The target was a polyketide cyclase from Branchiibius, possibly one domain of the full protein: MRRQVAVRGDAPLEVAWHRYVDLDAWPDWSPQIRGVLCDQRTLAPGLRGTVQGLLGVGVPFEVLSVDTAARQWVWRASLLGSAVEMTHLLRTDGDQTVATLIAEGPAIVVLPYLPLATVALGRLTRA

The starting design was a 64-residue minibinder: MSITAKFLKILSNSGNARLAEAFEELYKNADDDDDDDEEAEIDMDDEEIDTLQELIFEFFEELQ

A model of the two together, with the target as the first chain:
């Protein structure tokens, strides 16, 4: 299953990009993330760690690619023995920033994730 | 009622037609196992973002 969602906001693109790059910022815009267990705090290709979710649930992840010039990055998270691959893109449109997420994986993971991701993208792009 | 149908009902009752239409599109063909590709563009102000977050919590409470 593949689903794509795009959300607009008034944050400058550079601000939204920094929110992706700074792993310590993830709990500030993503309501399901309490923290990130990782040896590094800056987004990079090959980075591995664990997202600390609600109720102490740990979600292992790996960053697959980061293209700063394209404002695009890709990561994979593992939940309930299933992998979901997520592609994030940022672009400007007039005075706004558009954050796009492409999620690919089993329906049981992707469909419940979409509302949470939509809120997260809204907060990511909030001025 | 399916989990996706329950969430769509919550959105519809909230009165935000754009959010309801967007998730109706995203949840299209949810029972299809092959070549399933749907998309939506969602435009929200700050109040709508906070409302969606509250509706997600309401949804989880209704699953009890």
């Amino acid at each position: 299953m593949r689903r794509q969602v795009a959300v607009r906001g008034d944050a400058p693109l550079e601000v939204a990009w920094h929110r992706y790059v700074d792993l310590d910022a993830w709990p500030d815009w993503s309501p399901q993330i309490r923290g990130v267990l990782c040896d590094q705090r800056t987004l990079a290709p090959g980075l591995r760690g664990t997202v600390q979710g609600l109720l102490g649930v740990g979600v292992p992840f790996e960053v697959l690619s980061v293209d700063t010039a394209a404002r695009q990055w890709v990561w994979r998270a593992s939940l309930l023995g299933s992998a979901v691959e997520m592609t994030h893109l940022l672009r400007t449109d007039g005075d706004q920033t558009v954050a796009t997420l492409i999620a690919e994986g089993p329906a049981i993971v992707v469909l419940p994730y979409l509302p949470l991701a939509t809120v997260a993208l809204g907060r990511l792009t909030r001025a | 009622m399916s989990i996706t149908a329950k969430f769509l009902k919550i959105l519809s009752n909230s009165g935000n037609a754009r959010l309801a239409e967007a998730f109706e599109e995203l949840y299209k063909n949810a029972d299809d196992d092959d070549d399933d590709d749907e998309e939506a563009e969602i435009d929200m102000d700050d109040e709508e973002i906070d409302t969606l977050q509250e509706l997600i919590f309401e949804f989880f409470e209704e699953l009890q």

The site had two parts. The target's N-terminal strand, Met1 to Arg8, offered backbone hydrogen bonds and several arginines, while a helical stretch from Leu111 to Arg123 presented a largely nonpolar face, with Arg126 just beyond. The binder paired its own strand with the first and laid three helices against the second. All structures and outcomes here were computed, and none was measured. Each variant was compared with the reference, the best design up to that point.

## Variant 1: L26P, E41K, M44Q

The predicted outcome of L26P, E41K and M44Q was a large loss of binding. No reliable placement on the target emerged, so new contacts could not be assigned. In the reference, binder Leu26 lay against target Val5, Glu41 formed a salt bridge with target Arg8, and Met44 rested on target Val7 and Thr118. A proline in a helix, a reversed charge and a more polar side chain could each have done harm.

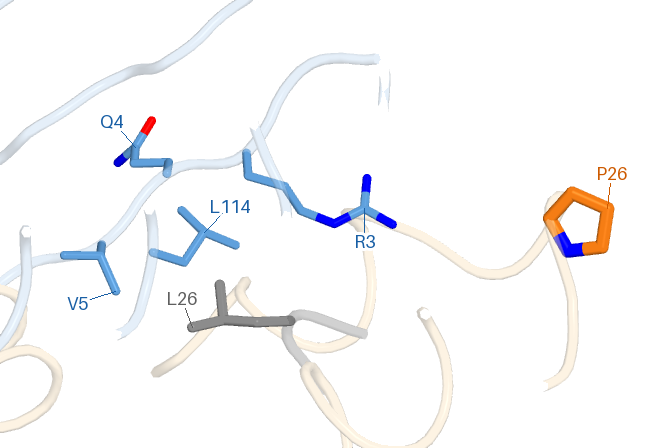
L26P, laid onto the earlier pose, near target Arg3, Gln4, Val5 and Leu114 (old side chain gray, new orange, target blue). Each close-up shows one of several predicted models, with close polar atoms joined by dashes; the text goes by what most predictions agree on, which may be fewer bonds.

## Variant 2: D37V

When D37V was introduced, the modelled complex was about as tight as before. Valine kept this binder loop in contact with target Arg2 but gave up the aspartate's salt bridge, suggesting that the ion pair contributed little.

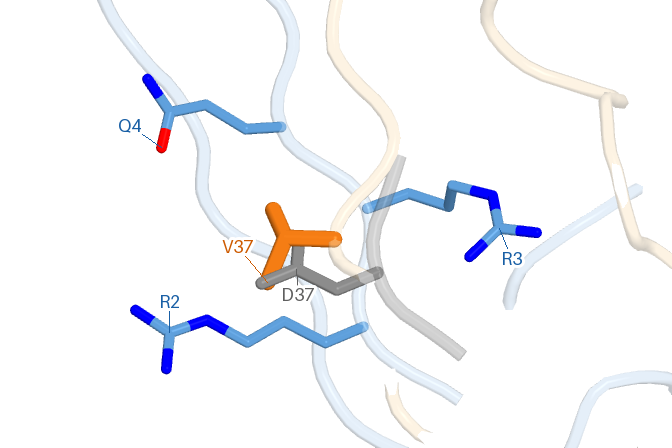
D37V with target Arg2, Arg3 and Gln4.

## Variant 3: L26E, D43E, Q53N

With L26E, D43E and Q53N in place, the target was predicted to be engaged less well. Binder Glu26 only grazed the strand where leucine had met target Val5 and hydrogen-bonded through its backbone to Arg3. Binder Glu43 gained a hydrogen bond to target Gln96 but approached the like-charged Asp10, and the shorter Asn53 lost target Pro31. No single mutation could be blamed.

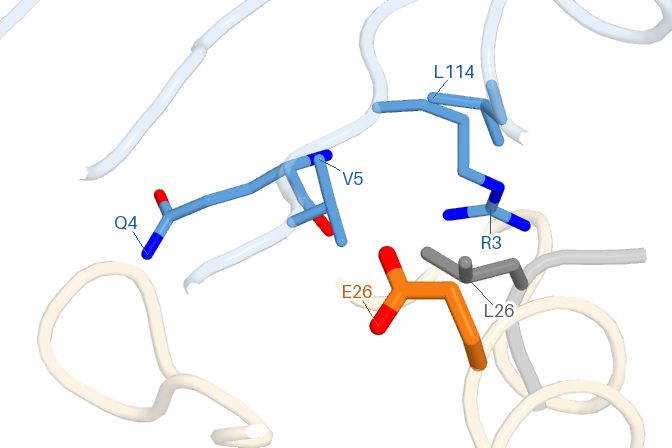
L26E with target Arg3, Gln4, Val5 and Leu114.

## Variant 4: L26F

L26F reduced the computed engagement of the target. The ring, in the binder's second helix, kept target Val5 and reached Leu114, but the backbone hydrogen bonds from binder residues 26 and 28 to target Arg3 disappeared. The bulkier side chain may have fitted poorly between the target's strand and helix.

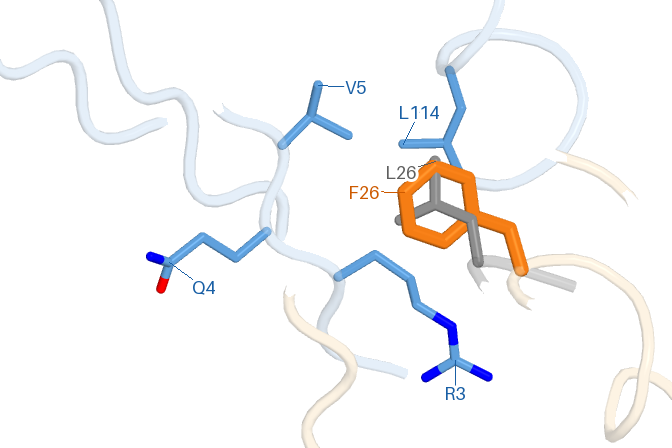
L26F beside target Arg3, Gln4, Val5 and Leu114.

## Variant 5: Q53D

Carrying Q53D, the binder was expected to bind much as the reference did. In its third helix, Asp53 kept target Val119 and exchanged contact with Pro31 for a salt bridge to Arg123, apparently an even trade.

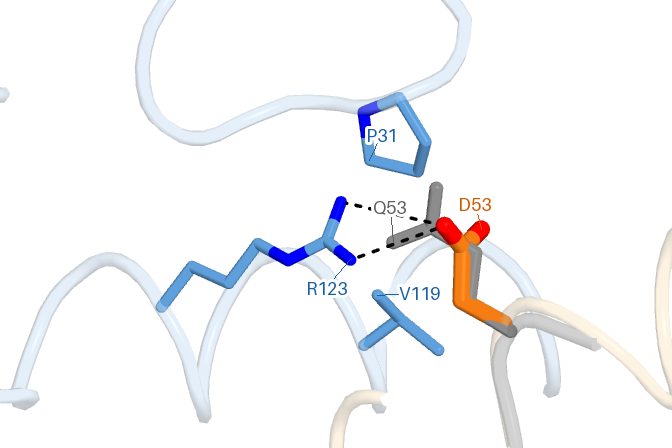
Q53D with target Pro31, Val119 and Arg123.

## Variant 6: A40P

The outcome of A40P was no real change in predicted binding. Lacking an amide hydrogen, proline lost the binder strand's backbone bond to target Gln4, though the one to Ala6 survived. New contacts from binder Glu39 to target Ala6 and Thr100 may have offset this and other losses.

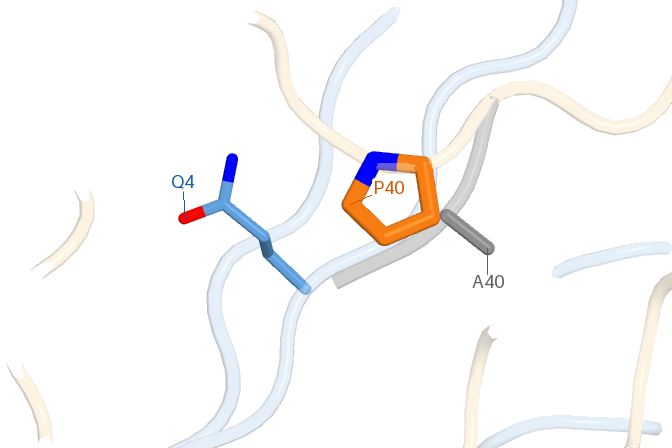
A40P with target Gln4.

## Variant 7: Y27Q

When Y27Q was introduced, the modelled complex was weaker. Tyr27, in the binder's second helix, had both leaned on target Leu111 and hydrogen-bonded to its backbone. Glutamine kept only the side-chain contact, suggesting that the ring's ability to hold a hydroxyl in position mattered.

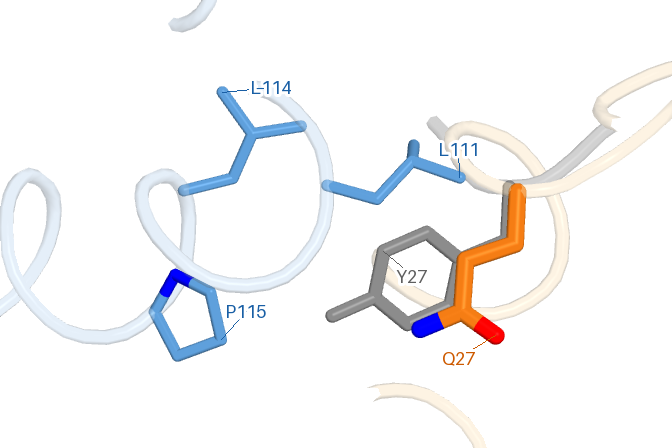
Y27Q with target Leu111, Leu114 and Pro115.

## Variant 8: N29T

With N29T in place, predicted engagement matched the reference. This binder loop residue merely brushed target Arg3 as asparagine, and Met1 and Arg3 as threonine, so little was at stake.

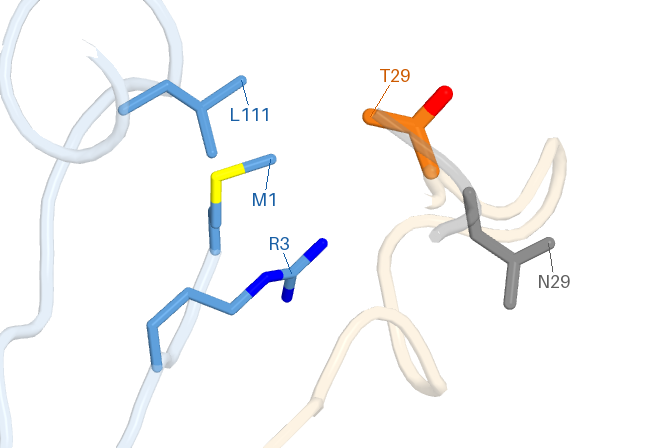
N29T with target Met1, Arg3 and Leu111.

## Variant 9: I49V

I49V left the computed engagement comparable to the reference. The smaller residue in the binder's third helix still covered target Gly122 and also touched Val119. Either branched side chain seemed to suit the flat surface at the glycine.

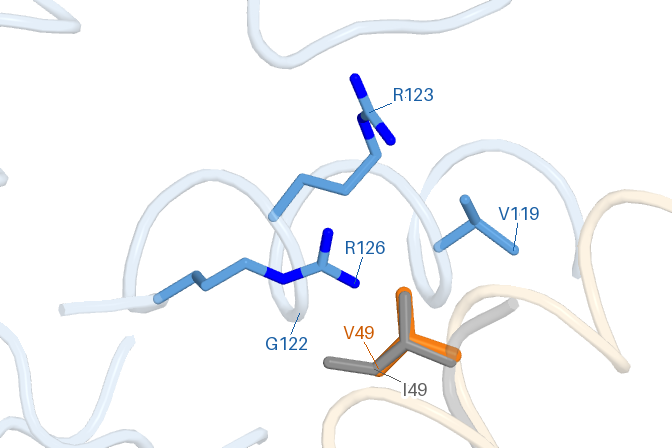
I49V with target Val119, Gly122, Arg123 and Arg126.

## Variant 10: D45S

Carrying D45S, the binder was predicted to be neither stronger nor weaker. Neither aspartate nor serine at this loop position made lasting contact with the target.

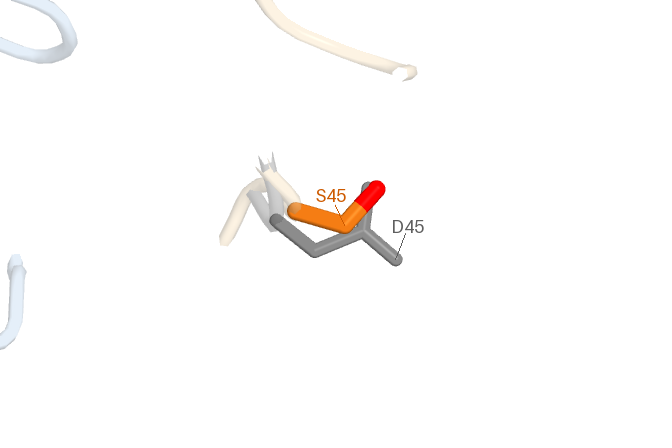
D45S, with no target residue close enough to be drawn.

## Variant 11: E38I

The outcome of E38I was a gain in predicted binding, and this variant became the reference. Like glutamate, isoleucine in the binder's strand lay against target Arg3 and formed backbone bonds with Arg2 and Gln4, so the contacts did not explain the gain. Beta-branched residues favor extended conformations, and isoleucine may have steadied the pairing.

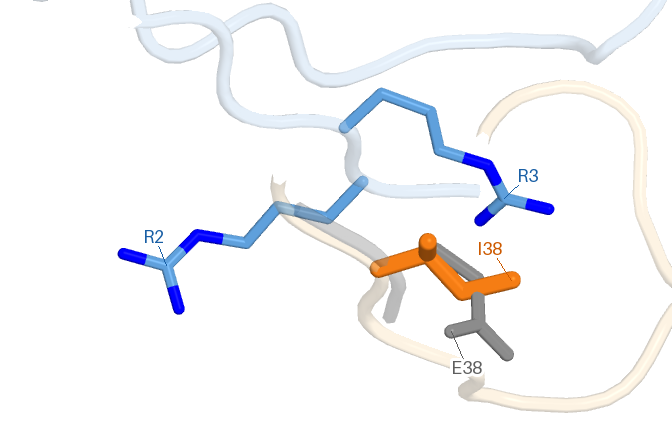
E38I with target Arg2 and Arg3.

## Variant 12: I56T

When I56T was added, the modelled complex was tighter, and the mutation was carried forward. Threonine in the binder's third helix kept target Pro115 and Leu116 but released Val119, while binder Phe60 gained target Pro112. The smaller side chain may have let the helix settle more favorably.

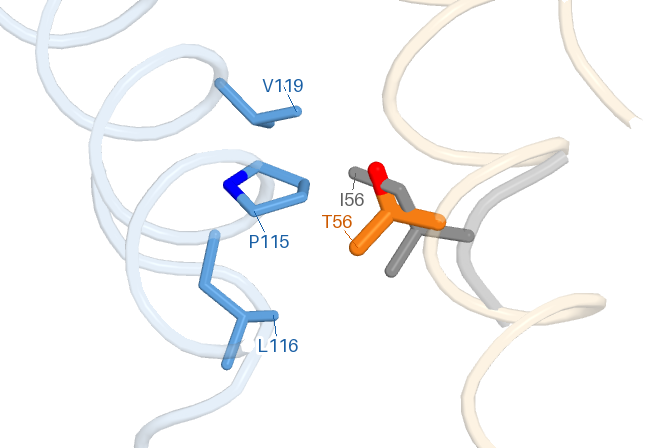
I56T with target Pro115, Leu116 and Val119.

## Variant 13: T4Q, E39S, A40V

With T4Q, E39S and A40V in place, the target was predicted to be engaged better, and all three joined the reference. Binder Gln4 largely withdrew from target Leu111, which binder Ile3 and Ala30 now contacted, and binder Tyr27 reached target Leu114. In the binder's strand, Ser39 and Val40 preserved their predecessors' hydrogen bonds, although Ile38 lost its bond to target Arg2. Valine's strand preference may have helped, but no mutation could be credited alone.

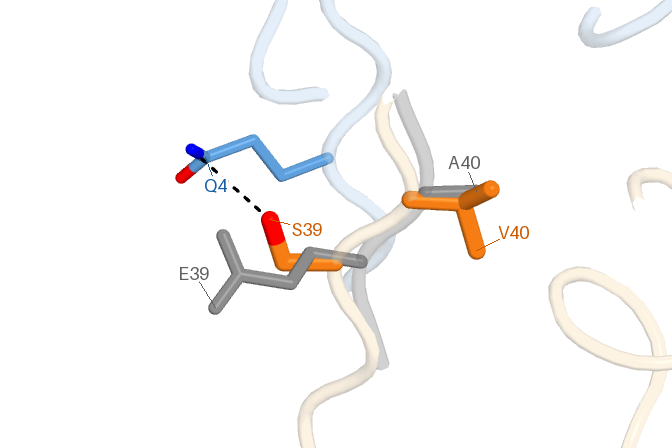
A40V and E39S with target Gln4.

## Variant 14: I3F, Y27F, D36E

Together, I3F, Y27F and D36E lowered the computed engagement. Binder Phe3 retained target Leu111 and Pro112, and Glu36 retained a backbone bond to target Arg3. Binder Phe27, lacking a hydroxyl, lost the hydrogen bond to target Leu111 and shifted from Leu114 to Pro115. That lost bond echoed Y27Q, though the mutations were not separated here.

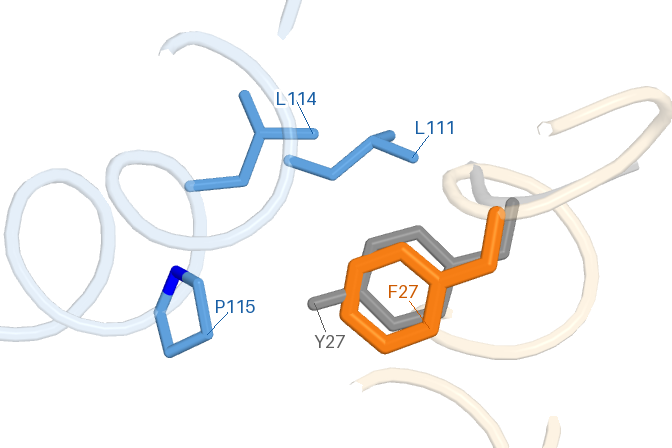
Y27F with target Leu111, Leu114 and Pro115.

## Variant 15: D36E

Carrying D36E alone, the binder was expected to bind no differently. Its loop still bonded to target Arg3 through the backbone, which either acid could supply. The previous variant's loss therefore probably arose from I3F, Y27F or both.

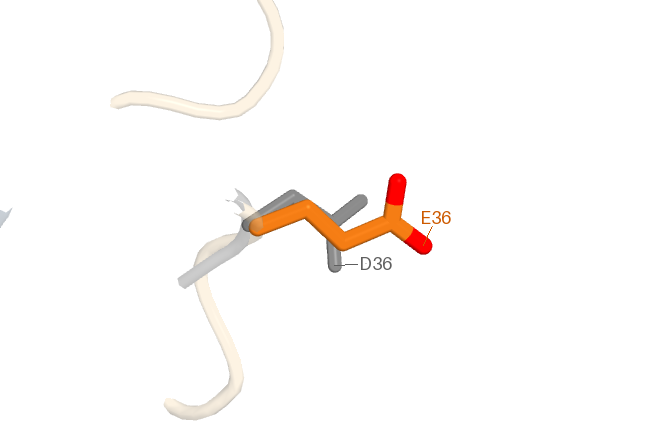
D36E, with no target residue near enough to be shown.

## Variant 16: R18K, D34S, D46S

The outcome of R18K, D34S and D46S was essentially unchanged predicted binding. Binder positions 18 and 34 stayed clear of the target. Ser46, in the third helix, gave up the aspartate's salt bridge and backbone bond to target Arg126, so these appeared dispensable, perhaps because binder Asp50 also paired with that arginine.

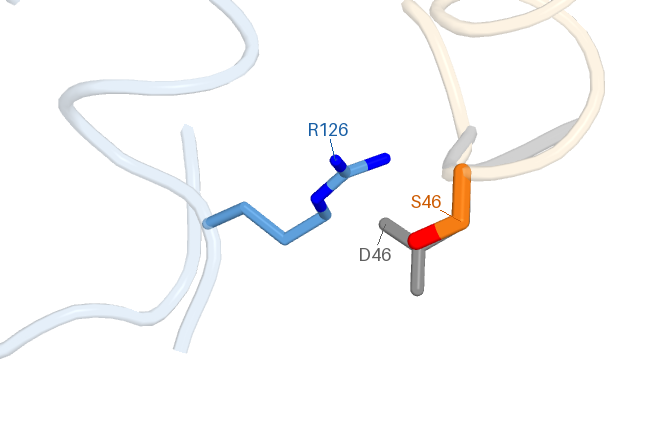
D46S with target Arg126.

## Variant 17: L26F

When L26F was introduced into the current reference, the modelled complex was weaker. This time binder residue 26 kept its backbone bond to target Arg3 and added contacts with Arg3, Gln4, Val5 and Leu114. Lost hydrogen bonds thus could not explain both phenylalanine results, and an awkward fit of the ring remained only an inference.

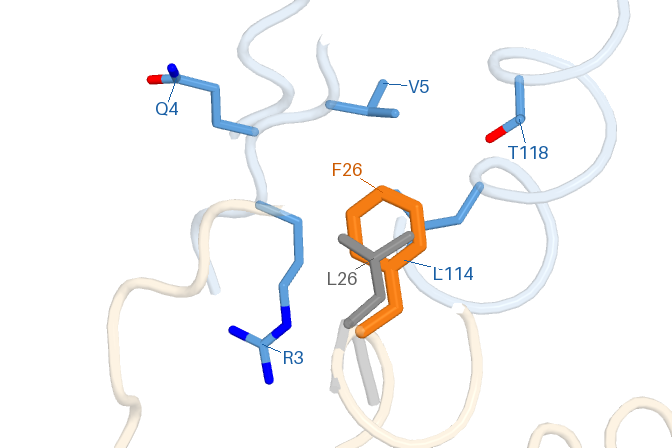
L26F with target Arg3, Gln4, Val5, Leu114 and Thr118.

## The design and its target

Variant 13 was the best overall. It carried T4Q, E38I, E39S, A40V and I56T, and was predicted to bind far better than the starting design, with a confidently modelled interface.

Its sequence was: MSIQAKFLKILSNSGNARLAEAFEELYKNADDDDDDDISVEIDMDDEEIDTLQELTFEFFEELQ

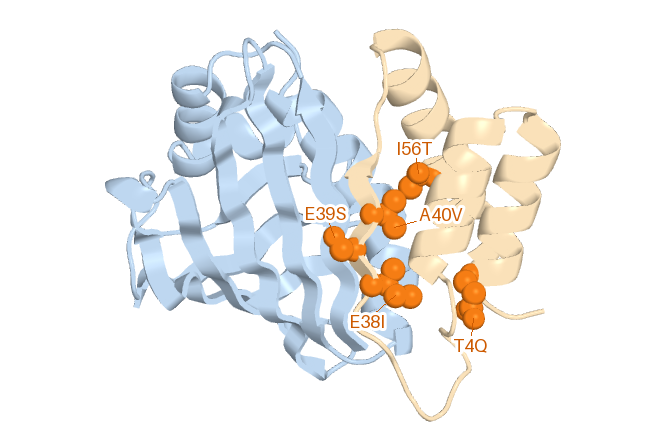
The final complex, with the target pale blue, the binder pale orange and side chains that differ from the start as orange spheres.

The predictions favored a binder that paired its backbone with the target's strand at Gln4 and Ala6. The best design did so with beta-branched residues at binder positions 38, 40 and 42, though only Ile38 was shown to help on its own.

Against the target's helical face, it placed mostly nonpolar side chains: Ile3, Phe7, Phe23, Met44, Ile49, Leu52, Phe59 and Phe60. Most were never varied individually. The predictions preferred tyrosine at binder position 27, with its hydroxyl on the backbone of target Leu111, and threonine over isoleucine at position 56, facing target Pro115 and Leu116. Leucine was best left at position 26, since every variant that replaced it fared worse.

Salt bridges to the target's arginines seemed to matter less, as those from binder positions 37 and 46 were removed, and one from position 53 added, with little predicted effect. The changes to avoid were an aromatic ring at position 26 and, by inference, loss of the hydrogen bond at position 27.